# Nanobody replacements against a Coemansia septation-domain protein

The target is the Up-regulated during septation protein 1 domain-containing protein from Coemansia.

Target sequence: MDVTSYAINTITRSDEQMLAIAQSQLETDTSSDQRQQVLVRLTRYRNYYISEIERQQERIRDINKALARFEQQTDDNRGCAVDRLTRLLEDAQKCLCEARLAKERQEMEIAQWRPSGNSEEDSSK

Starting nanobody, numbered sequentially along the chain: QLQLVESGGGLVQAGGSMRLSCAASRNIAFFYFGWHRQAPGKQRELVAKIDPIETDYADSVKGRFTISRDNTKNTVYLQMNSLKVEDTAVYYCAAYRVVSRETYWGQGTQVTVSS

Predicted structure:
């Protein structure tokens, strides 16, 4: 083995060690940044479902208000309107249930990505 | 059950534009949506996907196609610009239930791009 080939191999090995250290530091930074990006994304989904829960609750309040008005009426059209409003109420209650399940799923995913311990407060509570 | 009805397809010249609509039979807030297409003799492929927060596109349509949704109208749209002959296909709307893996399909609408 000539001297030039030996020197090149020695230099290359040292450079590879320095690259591995730099890559490890970069991967650590990327993993922390990647975790934060995932948490921001999951929080957007959770907040969307919180908004949908509020929308369905308002819808249910409006339907119940309309039903209350029909309790004071006795004409033939009352039964048709009540039946229609009852079906709309059932749909709204189903949508509310689905929104709560979707929110809970997102909260479970957020918990999986949050650091163990106490680094950040959970703003969803 | 969710029912999906596509509309807006037809014949268009290359370079033209077209908008597809997918009307859902009930509230779409808890579904993700996708447009798929199937050309004769080819497998069905995902073209665009939308959920409440994000969209995604096949490489072949990026910059030309835009998916959007209107929850108040229970409708999903696909705006197709700069159409090419290779975009000729039957386009299908698909809905994916958020809390499960259930998928619902429309009957499809034909898009034909002539040179």
């Amino acid at each position: 083995m000539d001297v030039t080939s030996y020197a090149i191999n020695t230099i290359t090995r040292s450079d590879e060690q320095m690259l591995a250290i730099a890559q490890s530091q970069l991967e650590t930074d990327t993993s922390s940044d990647q975790r934060q990006q995932v948490l921001v994304r999951l929080t957007r989904y959770r907040n969307y479902y919180i908004s949908e829960i509020e929308r369905q609750q308002e819808r249910i309040r409006d339907i119940n208000k309309a039903l209350a008005r029909f309790e004071q009426q006795t004409d033939d059209n009352r039964g048709c309107a009540v039946d229609r409003l009852t079906r709309l109420l059932e749909d709204a209650q189903k949508c509310l249930c689905e929104a709560r399940l979707a929110k809970e799923r997102q909260e479970m995913e957020i918990a999986q990505w949050r650091p163990s311990g106490n680094s950040e407060e959970d703003s969803s509570k | 059950q969710l029912q999906l009805v596509e509309s807006g397809g037809g014949l268009v010249q290359a370079g033209g534009s077209m908008r597809l609509s997918c009307a859902a039979s009930r509230n779409i807030a808890f579904f993700y949506f996708g447009w798929h297409r199937q050309a004769p003799g080819k497998q069905r492929e995902l073209v665009a996907k939308i959920d409440p927060i994000e969209t995604d596109y096949a490489d072949s349509v990026k910059g030309r196609f835009t998916i959007s949704r209107d929850n108040t109208k229970n409708t999903v749209y696909l705006q197709m610009n700069s159409l090419k002959v290779e975009d000729t296909a039957v386009y299908y709307c698909a809905a994916y239930r958020v809390v499960s893996r259930e998928t619902y399909w429309g009957q499809g609408t034909q898009v034909t791009v002539s040179s």

Every structure and binding outcome here is a computed prediction, not a measurement.

## CDR1, CDR2 and the target's tyrosines

Trial 1 is F30V/E102R, and what it does to predicted binding, relative to the start, is essentially nothing. Binder F30 lies against target Y49, E52, C95, E98 and A99; the smaller valine keeps only Y49 and A99. The binder shifts, and its R26 gains a salt bridge to target E98. Binder position 102 makes no steady contact either way. The start remains the running best.

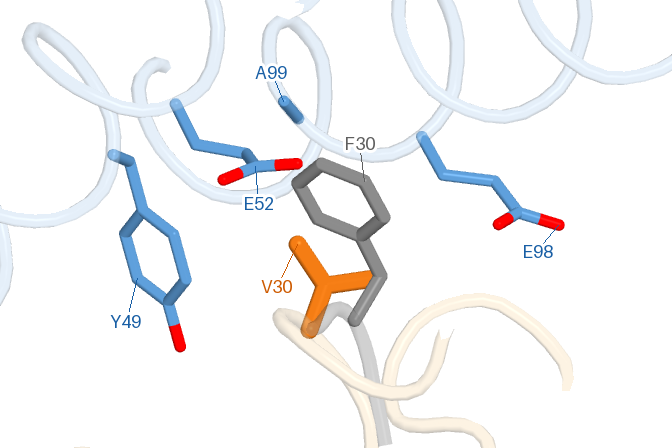
F30V beside target Y49, E52, E98 and A99, with the old side chain gray, the new one orange and target residues blue. In every panel, a dashed line is a polar contact in that particular model; the text goes by what most predictions agree on, which may be fewer bonds.

In trial 2, with Y32Q/P52F in place, the binder is predicted to bind worse. Binder Y32 only grazes target Y49 and R105, while P52 rests on target Y48. The variant has no reliable pose, so its contacts cannot explain the loss.

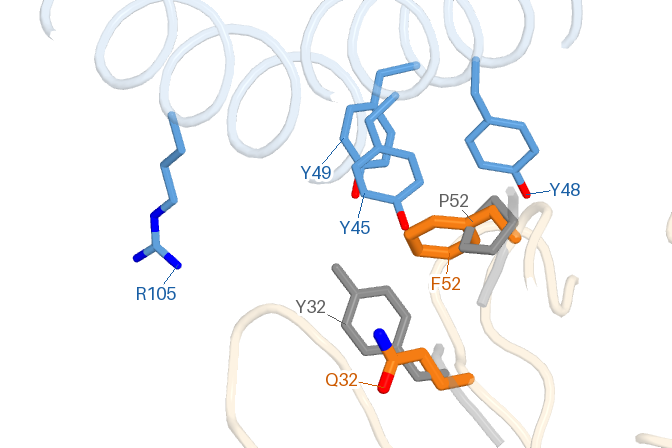
P52F and Y32Q with target Y45, Y48, Y49 and R105.

In trial 3, the modelled P52Y variant binds less favorably than the running best. Again its placement is uncertain, but this time one replacement is responsible. Proline's compact ring may fit target Y48 better than an aromatic does, or its rigidity may hold CDR2 in shape.

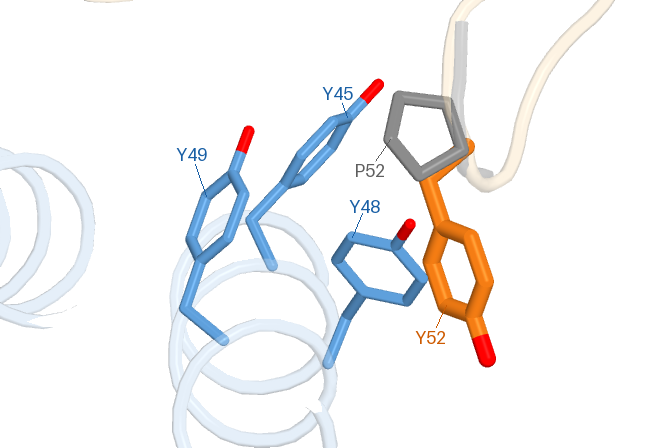
P52Y with target Y45, Y48 and Y49.

Trial 4 tries N27R/F30K/P52L; binding drops, per model. The original residues touch target C95, the patch around Y49 and A99, and Y48, respectively. No dependable pose emerges. Losing the proline is a plausible cause, though the two new positive charges may contribute.

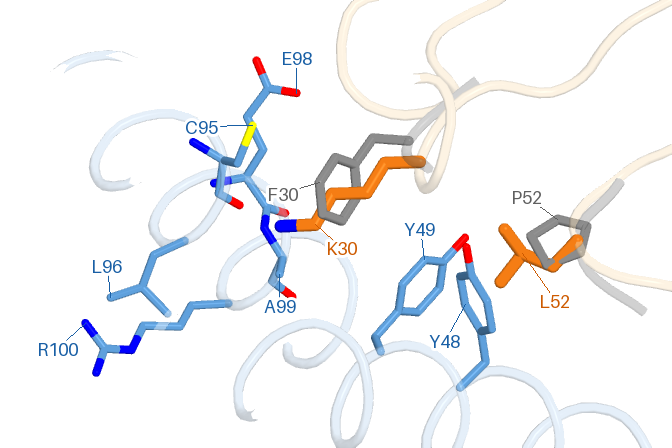
F30K and P52L with target Y48, Y49, C95, E98 and A99.

With F30V applied alone in trial 5, predicted binding is enhanced. Valine sits against target Y49, E98 and A99, giving up E52 and C95. The smaller side chain seems to let the binder resettle, so that its R26 touches target K94 and pairs with E98. Comparison with trial 1 suggests that E102R cancels this benefit, for reasons the contacts do not show. F30V becomes the running best.

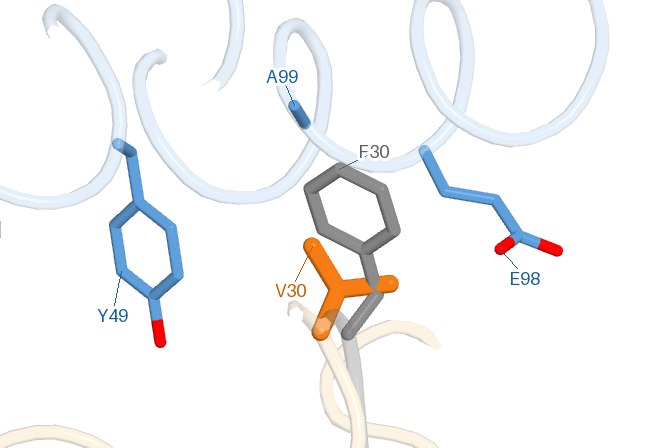
F30V with target Y49, E98 and A99.

## CDR3 and the neighboring loops

Trial 6 is K49M/Y96W/R101E, and its effect on predicted binding is to reduce it sharply. None of the three original residues holds a steady target contact, and the variant cannot be placed reliably. An indirect effect on loop shape or overall charge is possible.

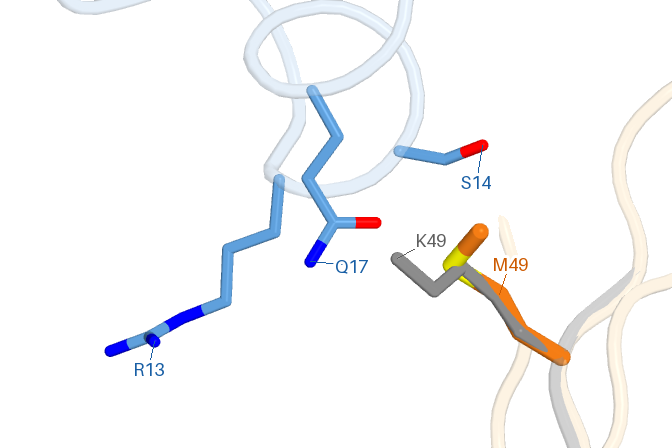
K49M with target R13, S14 and Q17.

In trial 7, with V98K/V99W in place, the binder is expected to bind far better. Binder V98 only brushes the target, whereas the long, positive lysine forms a salt bridge with target E109. Binder V99 touches target L101 and A102 and makes a backbone hydrogen bond to R105; tryptophan instead lies against A102 and R105. The pose moves, bringing binder E54 against target Y45. Either the charge pair or the broad ring could drive the gain, and both are carried forward.

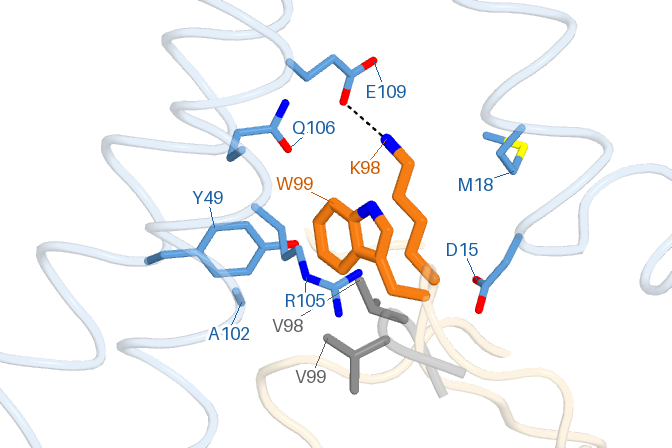
V99W and V98K with target Y49, A102, R105 and E109.

In trial 8, the modelled N27D/R97H/W99V variant binds more favorably than the running best. Binder D27 keeps its contact with target C95 and adds a salt bridge to R55, despite the like charge of nearby E52. Histidine trades arginine's salt bridge with target E98 for a hydrogen bond and packing. The restored V99 regains target L101 and the backbone bond to R105.

As the pose shifts, binder L46 meets target T10, and binder Y96 meets target I11 and T12. All three replacements enter the running best, with their separate contributions unresolved.

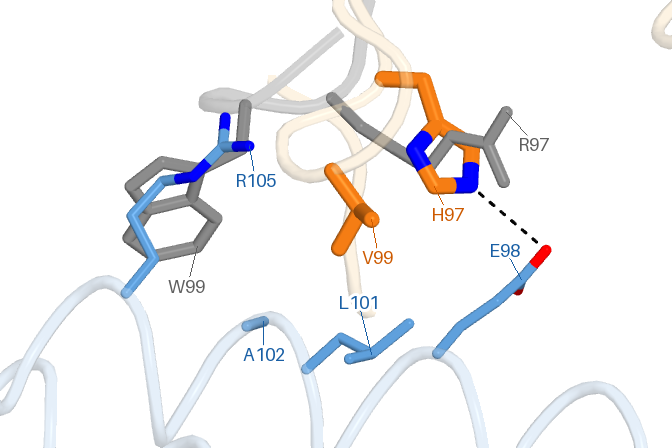
W99V and R97H with target E98, L101, A102 and R105.

Trial 9 tries A29R/K98Y; computed binding drops. Arginine pairs with target E52 but also presses against the positive R55. Tyrosine spreads over target Y49, A102, R105 and E109, exchanging lysine's salt bridge for hydrogen bonds to Q106 and E109. The binder moves, and its N71 loses a hydrogen bond to target Y48. Repulsion and displacement may outweigh the added contacts, and neither replacement is kept.

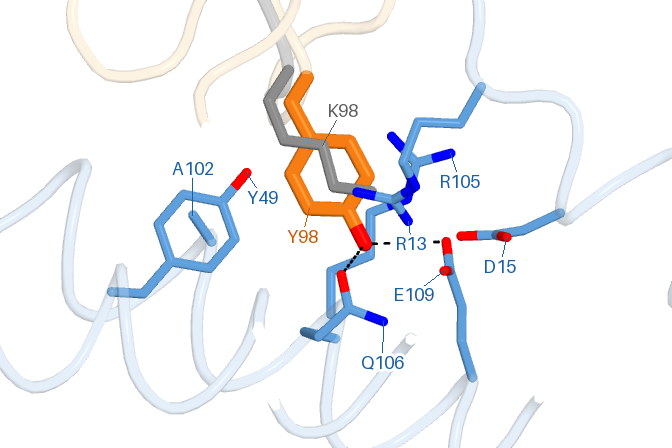
K98Y with target Y49, A102, R105, Q106 and E109.

With Y32D/K98V applied in trial 10, binding is predicted to be enhanced. Binder Y32 rests on target D15, while aspartate has no steady partner. Valine at 98 retains the backbone bond to target R105 but gives up packing there and the E109 salt bridge. Contacts with target A7 and I8 also disappear. These losses do not explain the gain, though they suggest that the E109 bridge is dispensable. The variant becomes the running best.

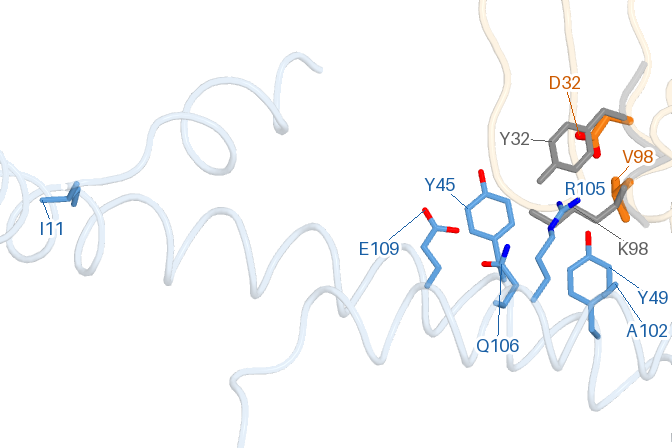
K98V and Y32D with target Y45, Y49, R105 and E109.

## Around target Y45, Y48 and E52

Trial 11 is A29R/V30F, and what it does to modelled binding is reduce it. Binder A29 touches target E52 and makes a backbone hydrogen bond to Y48. Arginine loses both, pairing with target D91 near the like charges of R59 and K94. Phenylalanine adds target Y49 and C95, but the shifted binder loses the bridge from its R26 to target E98. This fits the earlier preference for valine, although A29R may share the cost.

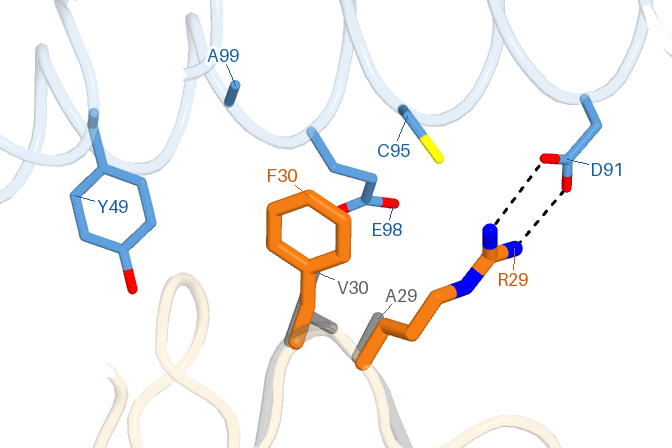
V30F and A29R with target Y49, D91, C95, E98 and A99.

In trial 12, with A29V/D51N in place, the binder is predicted to bind worse. Valine keeps alanine's contacts and adds packing against target Y48. Asparagine, like aspartate, touches and hydrogen-bonds to target Y45. The contacts offer no clear explanation; the shifted pose or the missing negative charge may matter.

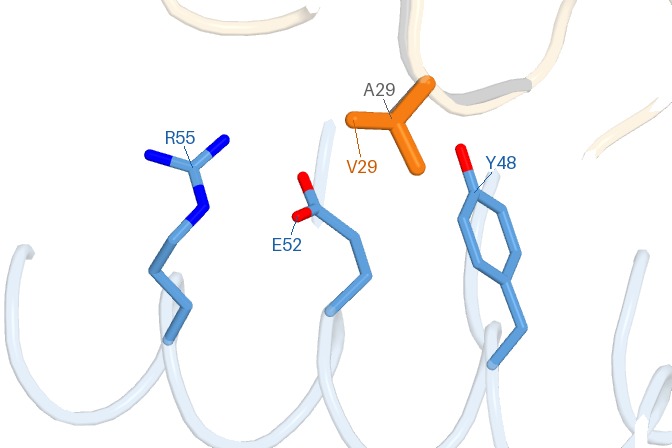
A29V with target Y48, E52 and R55.

In trial 13, the modelled A29L/I53M/R101K variant binds far less favorably than the running best. It has no trustworthy pose. Leucine may crowd the spot beside target Y48 and E52, and flexible methionine may fit target R44 and Y45 less well than branched isoleucine. Lysine preserves the positive charge at a position that previously lies near target R105.

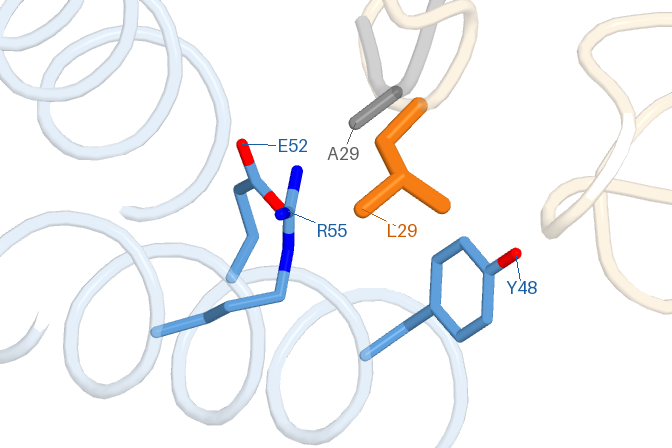
A29L with target Y48, E52 and R55.

## The target helix from E98 to R105

Trial 14 tries V30Y/V98Q/V99K; binding drops steeply, per model. In the running best, V30 touches target E98 and A99, V98 makes the backbone bond to R105, and V99 covers L101 and A102. The variant's pose is unresolved. Alanines allow close approach to a helix, so larger, more polar side chains plausibly fit poorly here.

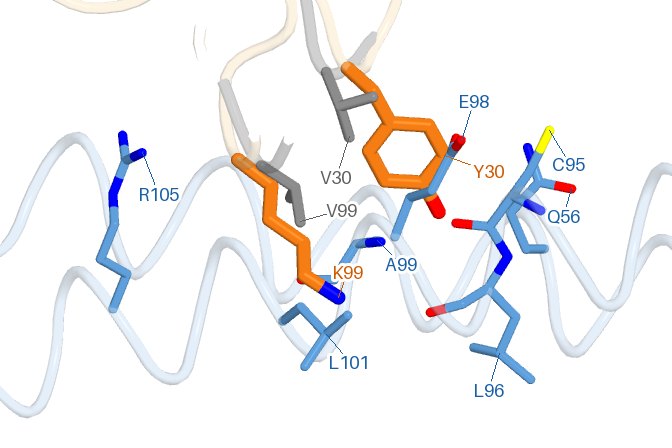
V30Y and V99K with target E98, A99, L101 and R105.

With V30K/V99E applied in trial 15, expected binding is greatly reduced. No reliable placement emerges. Both replacements put charges where valines meet nonpolar surface, at target A99 and at L101 and A102. The cost of stripping water from those charges may exceed any attraction to target E98 or R105.

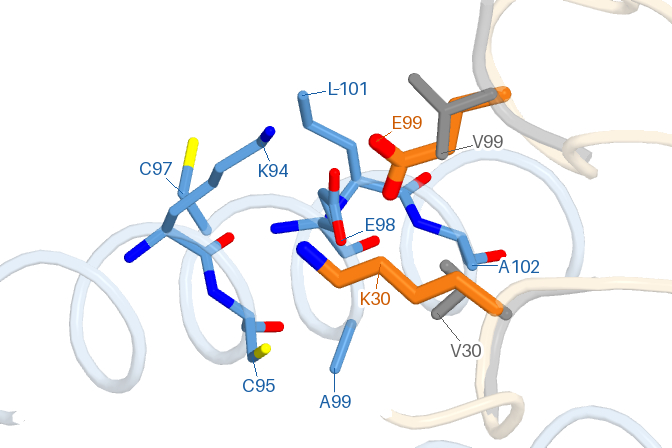
V99E and V30K with target E98, A99, L101 and A102.

## Target Y45 and R55

Trial 16 is A29N/D51I, and its effect on computed binding is a large reduction. Asparagine preserves alanine's contacts with target Y48 and E52. Isoleucine still touches target Y45, now joined by binder P52, but cannot make aspartate's hydrogen bond. That loss is a plausible cause, though extra bulk at binder position 29 may also count.

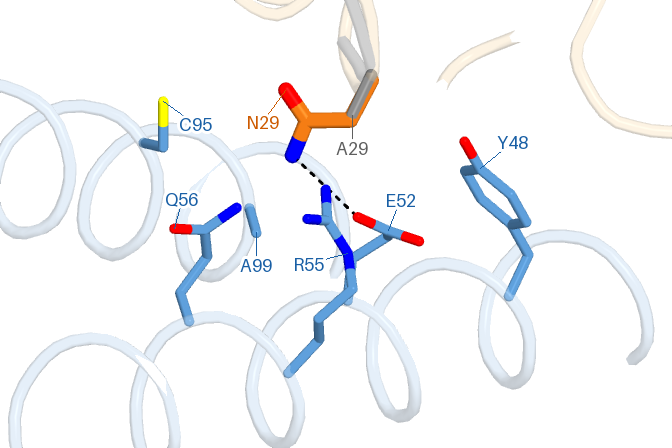
A29N with target Y48, E52, R55 and Q56.

In trial 17, with D27N/F31P/R101D in place, the binder is predicted to bind far worse. Asparagine turns the salt bridge to target R55 into a hydrogen bond, while D101 removes a like-charge approach to target R105. Binder F31 has no steady contact, but proline meets target Y45, Y48 and Y49. CDR1 appears to slide: the backbone bond to target Y48 passes from binder A29 to V30, and binder D51 loses its hydrogen bond to Y45. This rearrangement may cost more than the new packing returns.

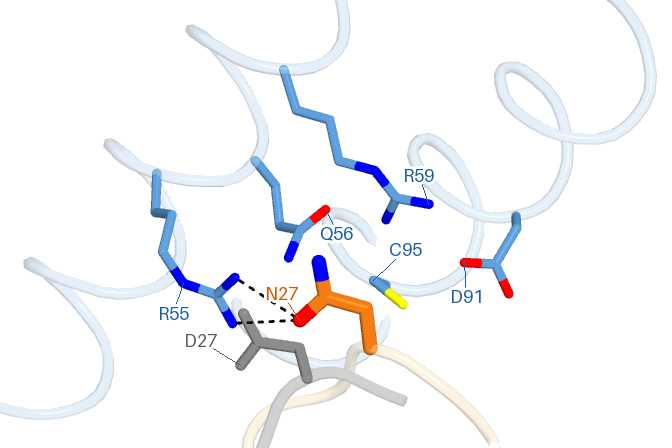
D27N with target R55, R59 and C95.

## The whole interface

The overall best comes from trial 10 and carries N27D/F30V/Y32D/R97H. It is predicted to bind far better than the start, with a confidently modelled interface.

Final sequence: QLQLVESGGGLVQAGGSMRLSCAASRDIAVFDFGWHRQAPGKQRELVAKIDPIETDYADSVKGRFTISRDNTKNTVYLQMNSLKVEDTAVYYCAAYHVVSRETYWGQGTQVTVSS

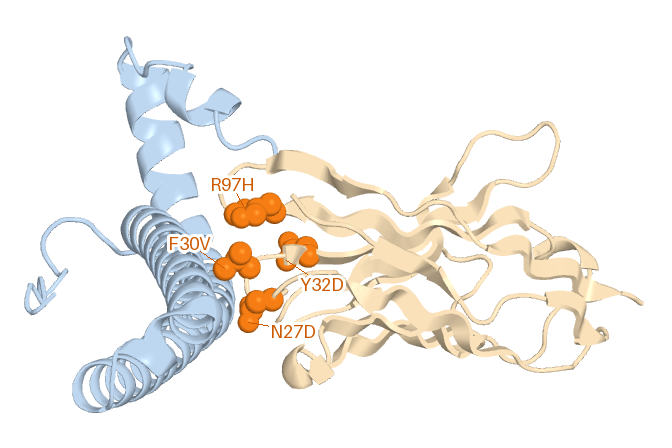
The final complex, with the target pale blue, the binder pale orange and side chains that differ from the start as orange spheres.

In CDR1, the predictions favor R26 opposite target E98, an acidic D27 opposite R55, a small A29 with its backbone bond to Y48, and a compact nonpolar V30 against E98 and A99. In CDR2, they favor D51 hydrogen-bonding to target Y45, P52 on Y48, a branched I53 against R44 and Y45, and an acidic E54 paired with R41. Framework N71 adds a hydrogen bond to target Y48.

In CDR3, the favored design has a polar H97 at target E98, a backbone bond from position 98 to R105, and a nonpolar residue at 99 over A102. Lysine at 98 with tryptophan at 99 also fares well. Of the retained replacements, only F30V is tested alone.

The predictions disfavor replacing binder P52 and, on the evidence of combined replacements, enlarging A29, placing charges at 30 or 99, removing the acid at 51, or putting proline at 31. Extra contacts alone do not promise better predicted binding, and positions with no steady contact are not automatically safe to change.